Designing a minibinder against an alphaproteobacterial antibiotic biosynthesis monooxygenase

This site poses a mixed chemical problem. An exposed strand edge offers backbone hydrogen bonds, while the helices beside it interleave hydrophobic side chains with acids and amides. A binder has to cover the greasy surface without leaving the polar groups unpartnered. The target is an antibiotic biosynthesis monooxygenase from Alphaproteobacteria, possibly a single domain of it, and the binder is a 94-residue minibinder. Every structure and binding outcome here comes from computation, not experiment.

Target sequence: MIIVNGKIETGTAEDIERVSAALRARMERTRQEPGCIDYSFAIEVGAPNVMHVLEKWESEDALNTHLQVPDEAFSQAIATANVKSASIIAYTATGERVLR

Starting binder sequence: QTAFDILRSFSSEEIRRNRDEVKAVAERLKEELVRKGLEKDFQVELDLESPVARTNLLQTFSILAEAAPPANREEVERLARELFSRLRRRIEEQ

Backbone model:
């Protein structure tokens, strides 16, 4: 199982707001892809120009297949978001336990 | 063969063993994209020490390709193929 933890900073909060429809569409499409367990964008509390992406994939192959899916609408939208930095990192998870 | 396909041909072990060279190639790719008039300076974090280093490299390339203007898409692909092919050959010579 693969966990992806991403952090994306835009110039302003309005940059994220401007592309929010594209972010929602990306989540809806990605959640339908084979092997996608979870895919979510979230805004950081106290930093509205910072968003996180949280992903869970059944396998590395499922994630790598996702990376090849063309999404021109998302690409065009993100090009307008004035992205200043991106950190998107995958981790191997070998188990899970319900804590609460 | 696409740039993505060339990157996928590496194993995470090959990438970890050669992480300094791989990082230099990724930085070279970003520099060349900026020099060719790609619109964004942005910082990208890359973890090449992970058991899934190949996936992290593929993710970073996808981020860079998405950040490039659509008009430069063919240029980005051609440049990436050249850089990654040279990297593949260097690692194979070891």
């Amino acid at each position: 199982m693969i966990i992806v933890n991403g952090k994306i900073e835009t110039g302003t909060a309005e940059d994220i707001e401007r592309v929010s429809a594209a972010l929602r569409a990306r989540m809806e499409r990605t959640r339908q892809e084979p092997g996608c367990i979870d895919y979510s964008f979230a805004i950081e509390v106290g930093a509205p120009n910072v968003m996180h992406v949280l992903e869970k994939w059944e396998s590395e192959d499922a994630l790598n297949t996702h990376l090849q899916v063309p999404d021109e609408a998302f690409s065009q939208a993100i090009a307008t978001a004035n992205v200043k930095s991106a950190s998107i990192i995958a981790y191997t998870a070998t188990g899970e336990r319900v804590l609460r | 063969q696409t740039a993505f396909d060339i990157l996928r041909s590496f194993s995470s072990e090959e990438i970890r063993r050669n992480r300094d060279e791989v990082k230099a190639v990724a930085e070279r790719l970003k520099e060349e994209l900026v020099r060719k008039g790609l619109e964004k300076d942005f910082q990208v974090e890359l973890d090449l020490e992970s058991p899934v280093a190949r996936t992290n490299l593929l993710q970073t390339f996808s981020i860079l390709a998405e950040a490039a203007p659509p008009a430069n898409r063919e240029e980005v692909e051609r440049l990436a193929r050249e850089l990654f092919s040279r990297l593949r050959r260097r690692i194979e010579e070891q």

In the starting model, a binder loop runs along the target's strand, with Gln43 and Glu45 pairing backbone to backbone with target Lys84 and Ala86. Binder helix 3 lies across target Glu60, Leu63, Asn64, Leu67, Phe74 and Ile88, and helix 1 reaches target Leu67 and Gln68. Each mutant is compared with the reference, the best design up to that point. Substitutions always refer to the binder.

Thr55→Ser, in helix 3, lowers computed binding. Threonine hydrogen-bonds to target Glu60 and Asn64 and packs against Glu60 and Leu63. Serine keeps the hydrogen bonds but loses the packing, which suggests that threonine's methyl group does useful work. Binder Pro70 gains contact with target Gln76, without making up the difference.

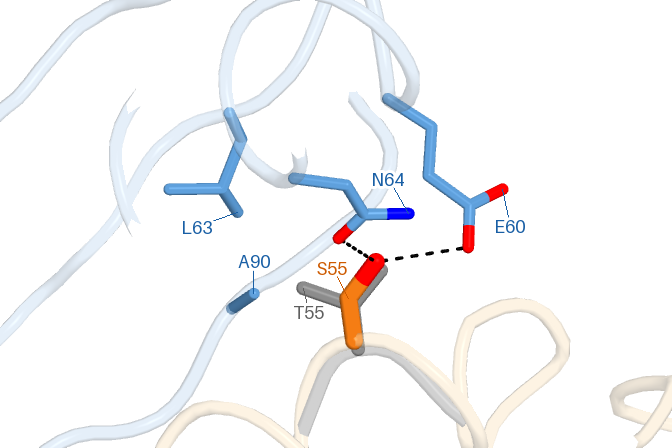
Thr55→Ser beside target Glu60, Leu63 and Asn64, with the old side chain in gray, the new one in orange and target residues in blue. The close-ups each come from a single predicted structure, whose polar contacts are dashed; the discussion ignores those that don't recur across predictions.

Val52→Ile leaves computed binding about where it was. This loop residue rests on target Glu60 and Ala90, and the longer isoleucine also reaches Tyr91, while binder Arg73 gains a hydrogen bond to target Ser75. There seems to be room for another carbon but no reward for it, so valine stays.

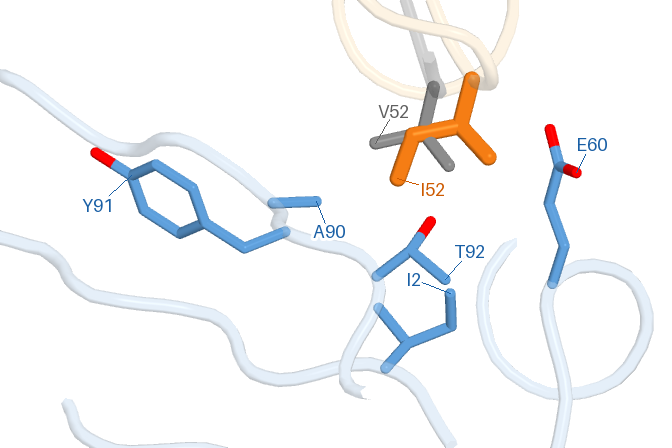
Val52→Ile among target Glu60, Ala90 and Tyr91.

With Phe61→Tyr, in helix 3, computed binding is essentially unchanged. Neither ring makes steady contact with the target, so the added hydroxyl has no evident partner there. Binder Phe42 loses its packing on target Lys84 at no apparent cost.

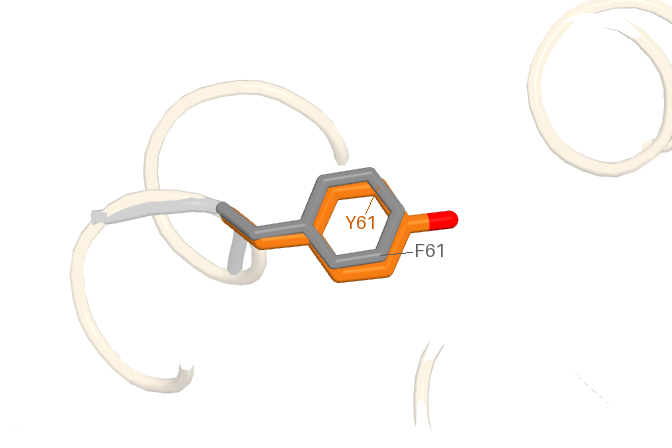
Phe61→Tyr, with no target residue close enough to be drawn.

Computed binding goes down with Phe4→Leu. From helix 1, phenylalanine packs against target Leu67 and Gln68, whereas leucine holds no steady contact. Being hydrophobic is apparently not enough here; the reach and broad face of the ring probably matter.

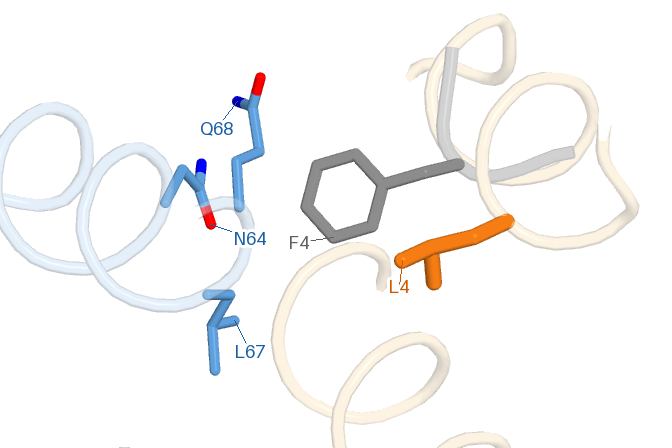
Phe4→Leu near target Asn64, Leu67 and Gln68.

Val52→Lys sends computed binding sharply down. Valine's contacts with target Glu60 and Ala90 have no clear successor, because the mutant cannot be placed on the target with confidence. A salt bridge to Glu60 looks plausible on paper, but the tolerance for isoleucine hints that this spot suits a compact nonpolar group better than a long, charged one.

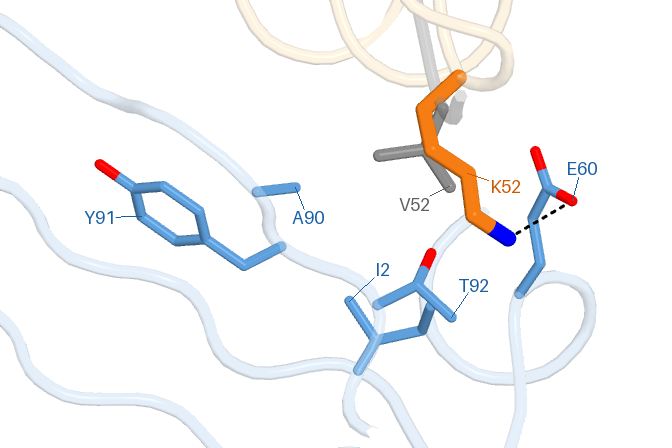
Val52→Lys with target Glu60, Ala90 and Tyr91.

Arg54→Trp, in helix 3, produces a large drop in computed binding. Arginine only grazes target Glu60 and Asn64, and the tryptophan mutant yields no reliable model of the complex. A bulky indole may crowd this polar edge, or the positive charge near Glu60 may be missed, but the contacts cannot settle the cause.

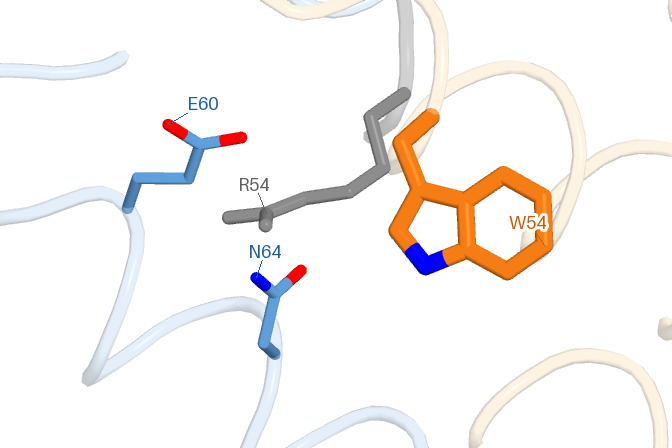
Arg54→Trp next to target Glu60 and Asn64.

Glu45→Lys makes little difference to computed binding. Lysine keeps the loop's backbone pairing with target Ala86 and the packing on Ser87, but gives up glutamate's hydrogen bond to Ser87 and its contact with Ile89. Tolerance of a reversed charge suggests that the acid itself is not essential.

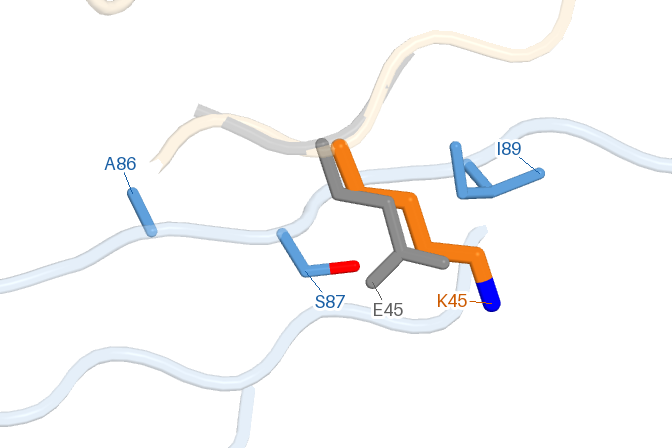
Glu45→Lys along target Ala86, Ser87 and Ile89.

Phe42→Leu raises computed binding by a large margin. In the same loop, phenylalanine packs against target Val83 and Lys84, while leucine only brushes them, so added contact does not explain the gain. One possibility is that a smaller hydrophobic side chain lets the loop sit more comfortably against the strand. This mutant becomes the reference.

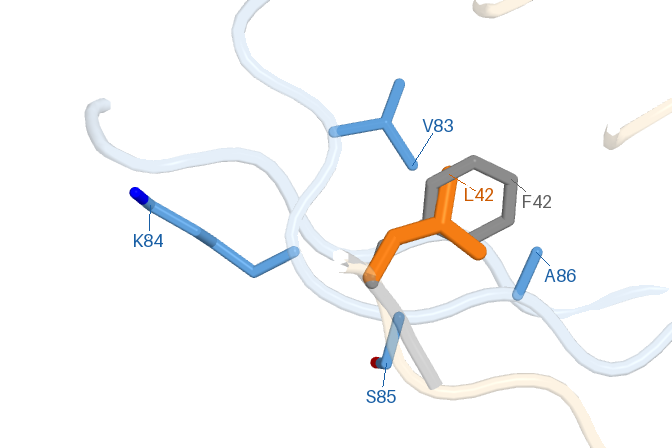
Phe42→Leu beside target Val83, Lys84, Ser85 and Ala86.

After Leu42→Gly, computed binding falls steeply. The light touch on target Val83 disappears and only a faint one on Lys84 remains, although binder Glu66 gains a backbone hydrogen bond to target Ser75. Glycine probably leaves a gap and loosens the loop. Taken with phenylalanine, this points to an intermediate size at position 42, and leucine is kept.

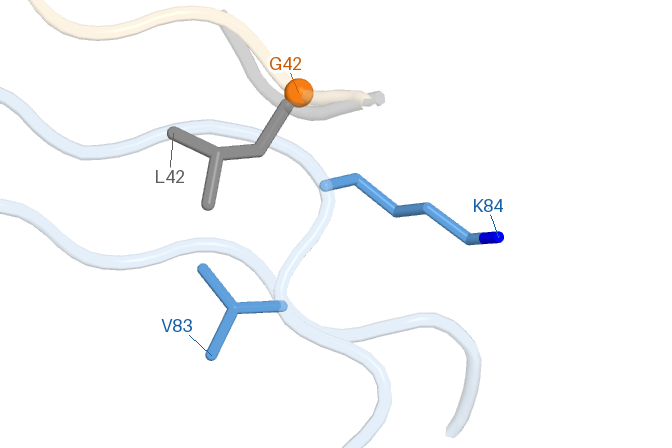
Leu42→Gly near target Val83 and Lys84.

Gln43→Lys has no appreciable effect on computed binding. Either residue pairs with target Lys84 and Ala86 through the backbone and packs on Ser85. Since the hydrogen bonds belong to the main chain, it makes sense that another long polar side chain can stand in.

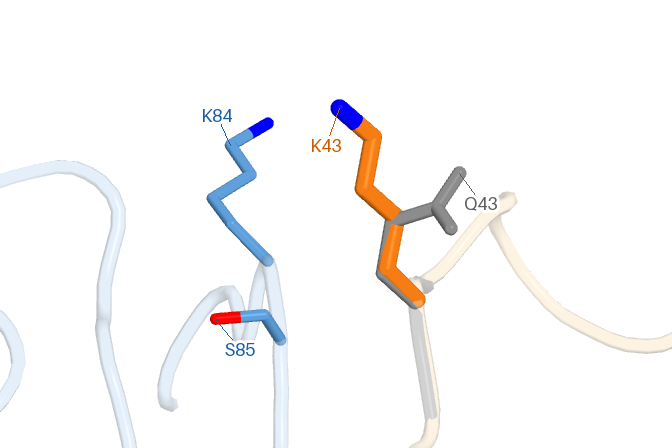
Gln43→Lys alongside target Lys84 and Ser85.

Tried on the Leu42 reference, Thr55→Ser again brings computed binding down. Serine retains the hydrogen bonds to target Glu60 and Asn64, and this time the packing on Glu60 too, but it still loses Leu63. That shared loss makes contact with Leu63 the likeliest thing threonine adds.

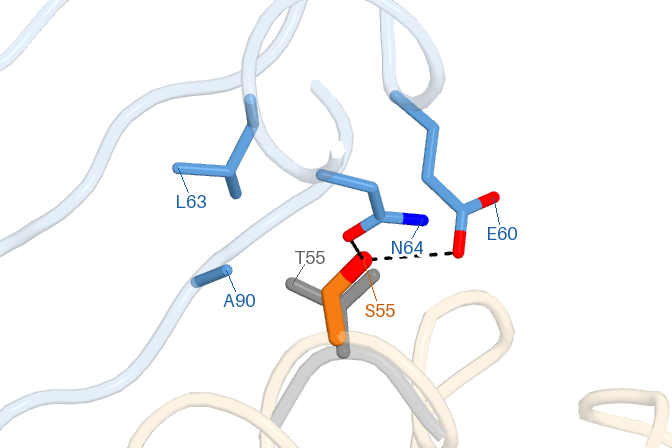
Thr55→Ser on the Leu42 reference, with target Glu60, Leu63 and Asn64.

Computed binding goes up with Ala67→Met, in helix 3. Alanine scarcely reaches target Ala79, whereas methionine packs against Ile78 and Val83. Its long, flexible, nonpolar side chain seems well suited to a hydrophobic patch that alanine leaves uncovered. Other contacts appear as well: binder Lys40 hydrogen-bonds to target Asn82, Leu42 settles on target Val83, and Glu66 makes a backbone hydrogen bond to target Ser75. Met67 joins Leu42 in the reference.

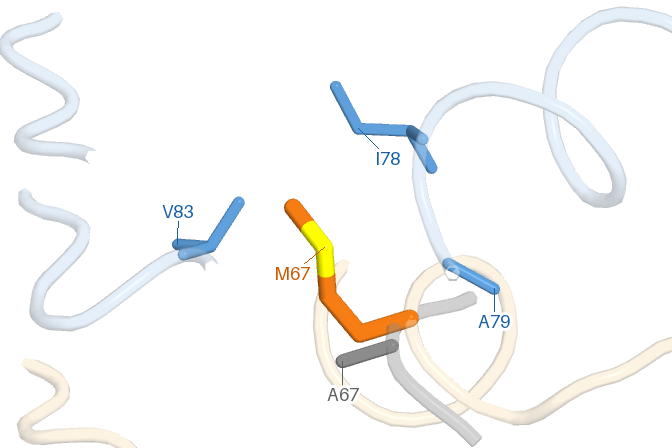
Ala67→Met among target Ile78, Ala79 and Val83.

Lys40→Ala reduces computed binding. The loop loses its hydrogen bond to target Asn82, and alanine finds no lasting contact in its place. The interface also shifts: binder Glu39 forms a salt bridge with target Lys84, Leu42 adds packing on target Lys84 and Ser85, and Pro70 leaves target Ser75. The link to Asn82 plausibly helps anchor this end of the loop.

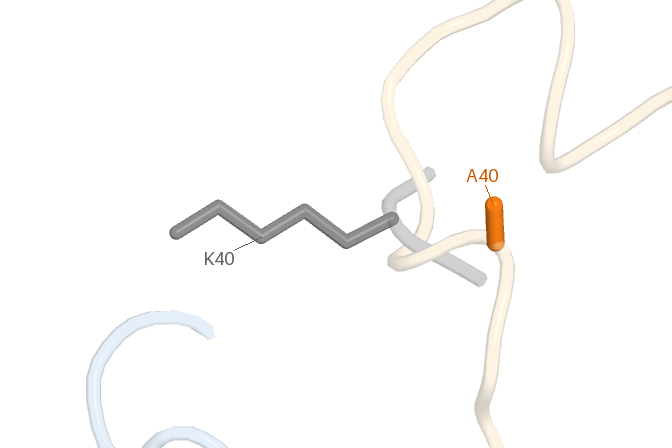
Lys40→Ala, with the old binder laid onto the new pose and no target residue close enough to be drawn.

Repeating Gln43→Lys with Met67 in place leaves computed binding level. The backbone pairing with target Lys84 and Ala86 persists, as does the packing on Ser85. The added charge again seems to matter little, and glutamine remains.

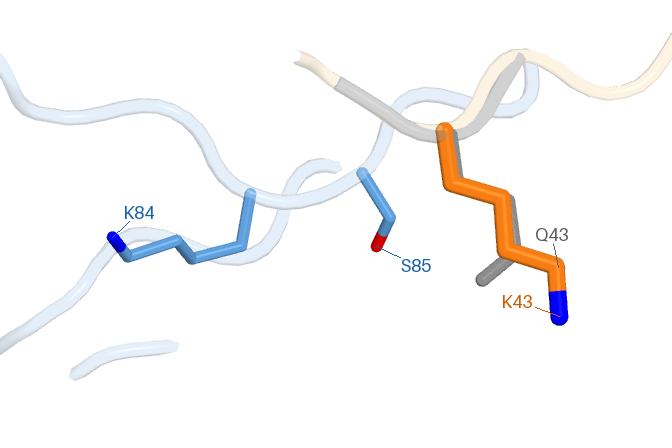
Gln43→Lys on the Met67 reference, beside target Lys84 and Ser85.

For Val44→Leu, computed binding holds steady. Although this loop residue lies between those that pair with the strand, valine and leucine alike make only glancing contact with target Ala86. The extra carbon finds no new target surface to cover.

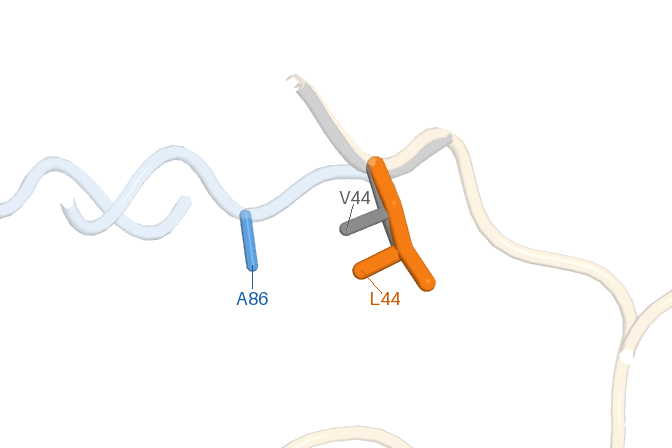
Val44→Leu near target Ala86.

Thr55→Gln gives about the same computed binding as the reference. Glutamine gives up target Glu60 but keeps the hydrogen bond to Asn64 and the packing on Leu63, and adds Ala90. Around it, binder Arg54 forms a salt bridge with target Glu60, Phe4 meets target Asn64 and Gln59 meets target Ile88, while Asp47 loses target Ile89 and Val52 loses target Glu60. These exchanges may cancel out. Unlike serine, glutamine still touches Leu63, which supports the value of that contact. Threonine stays.

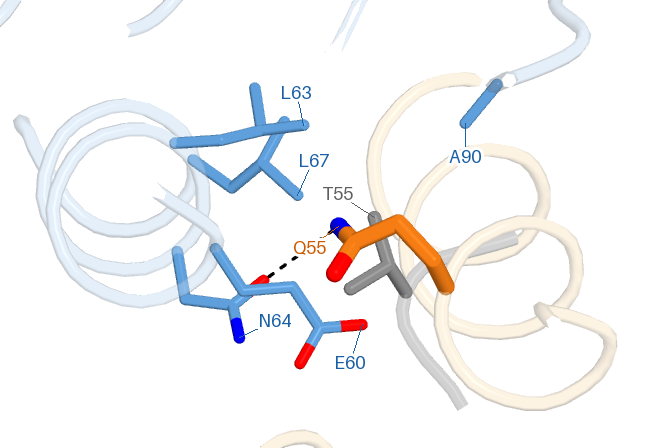
Thr55→Gln surrounded by target Glu60, Leu63, Asn64, Leu67 and Ala90.

Pro70→Leu, in helix 4, drives computed binding far down. Proline packs against target Glu72, Ser75 and Gln76, and leucine retains only Gln76. The losses spread: binder Lys40 parts from target Asn82, Asn56 from target Ile89 and Met67 from target Ile78, although Leu42 gains target Ser85. Proline's rigid ring probably both fits this surface and sets the local backbone shape, helping to position its neighbors.

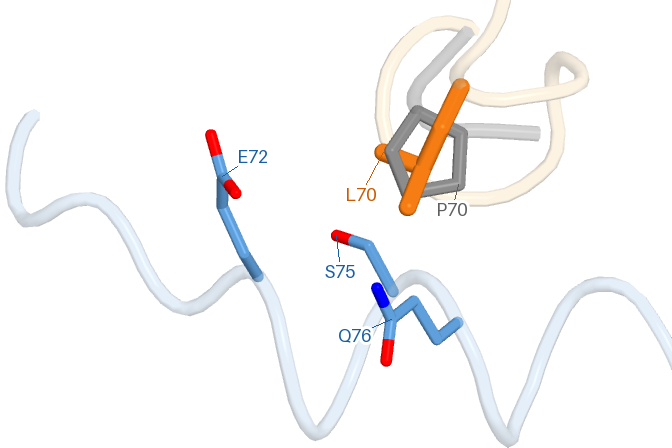
Pro70→Leu facing target Glu72, Ser75 and Gln76.

With Glu45→Ala, computed binding declines. Alanine keeps the backbone pairing with target Ala86 and the packing on Ser87, but loses the Ser87 hydrogen bond and the Ile89 contact. Lysine lost the same interactions without penalty on an earlier reference, so they are an incomplete explanation. A long side chain may help hold the loop in place. Consistent with a shift, binder Lys40 loses target Asn82 and Pro70 loses target Ser75, while Asp5 gains a hydrogen bond to target Gln68 and Leu42 packs on target Lys84.

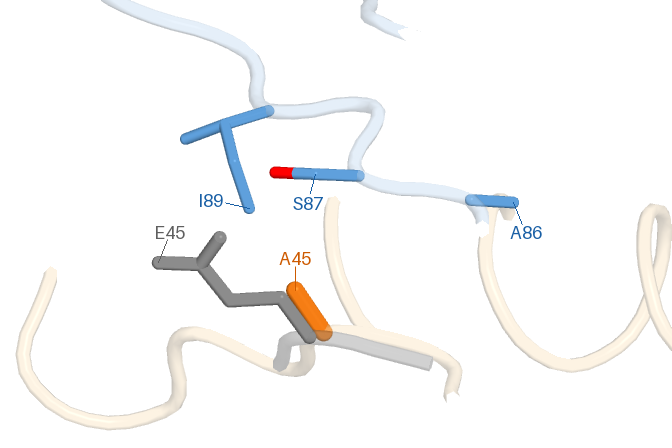
Glu45→Ala along target Ala86, Ser87 and Ile89.

Thr60→Phe, in helix 3, moves computed binding up. Neither residue has steady contact with the target, so the effect appears indirect. Nearby, binder Gln59, Ser62 and Ile63 gain packing on target Ile88, Leu67 and Ala86, respectively, while Asn56 loses its packing on target Ile89. The ring may fill space within the binder and adjust how helix 3 meets the target, though this is only an inference. The substitution is carried forward.

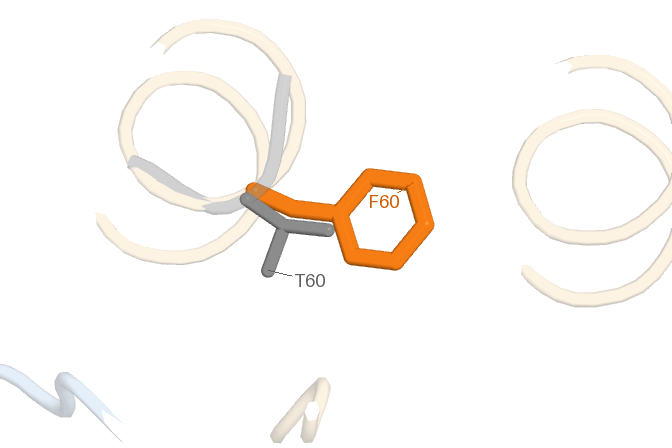
Thr60→Phe, with no target residue near enough to be drawn.

The best design overall combines Phe42→Leu/Thr60→Phe/Ala67→Met. Its computed binding is far above that of the starting design, and its interface is predicted with confidence.

Final binder sequence: QTAFDILRSFSSEEIRRNRDEVKAVAERLKEELVRKGLEKDLQVELDLESPVARTNLLQFFSILAEMAPPANREEVERLARELFSRLRRRIEEQ

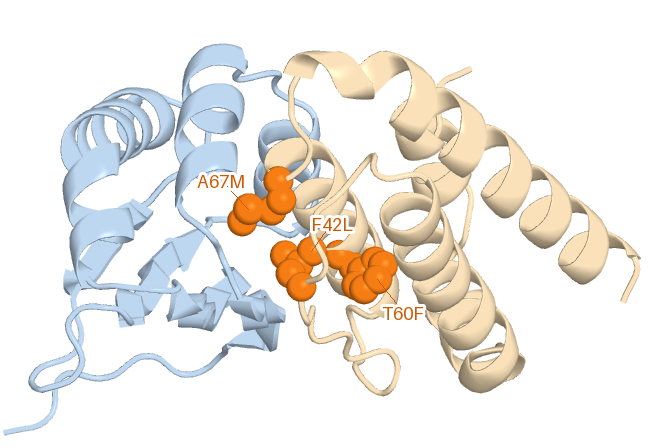
The whole final complex, with the target in pale blue, the binder in pale orange and the side chains that differ from the start as orange spheres.

For this target, the predictions favor a binder that pairs with the strand edge and covers the hydrophobic surface beside it. Binder positions 43 and 45 supply backbone hydrogen bonds to target Lys84 and Ala86, and both accept long polar side chains, including lysine. Near target Ile78 and Val83, the preferred residues are a medium-sized leucine at binder position 42 and a far-reaching methionine at 67, with Lys40 hydrogen-bonding to target Asn82. Position 55 does best with threonine or glutamine, which can bond to target Asn64 while touching Leu63. The models also favor phenylalanine at 4 over target Leu67 and Gln68, valine or isoleucine at 52, proline at 70, and phenylalanine at 60, apparently as support for helix 3.

The predictions argue most strongly against lysine at binder position 52, tryptophan at 54, leucine at 70, and either glycine or a return to phenylalanine at 42. They also discourage trimming side chains to leucine at 4, serine at 55, or alanine at 40 or 45. Extra contact alone does not reliably raise computed binding, so each side chain is best sized to the particular patch it faces.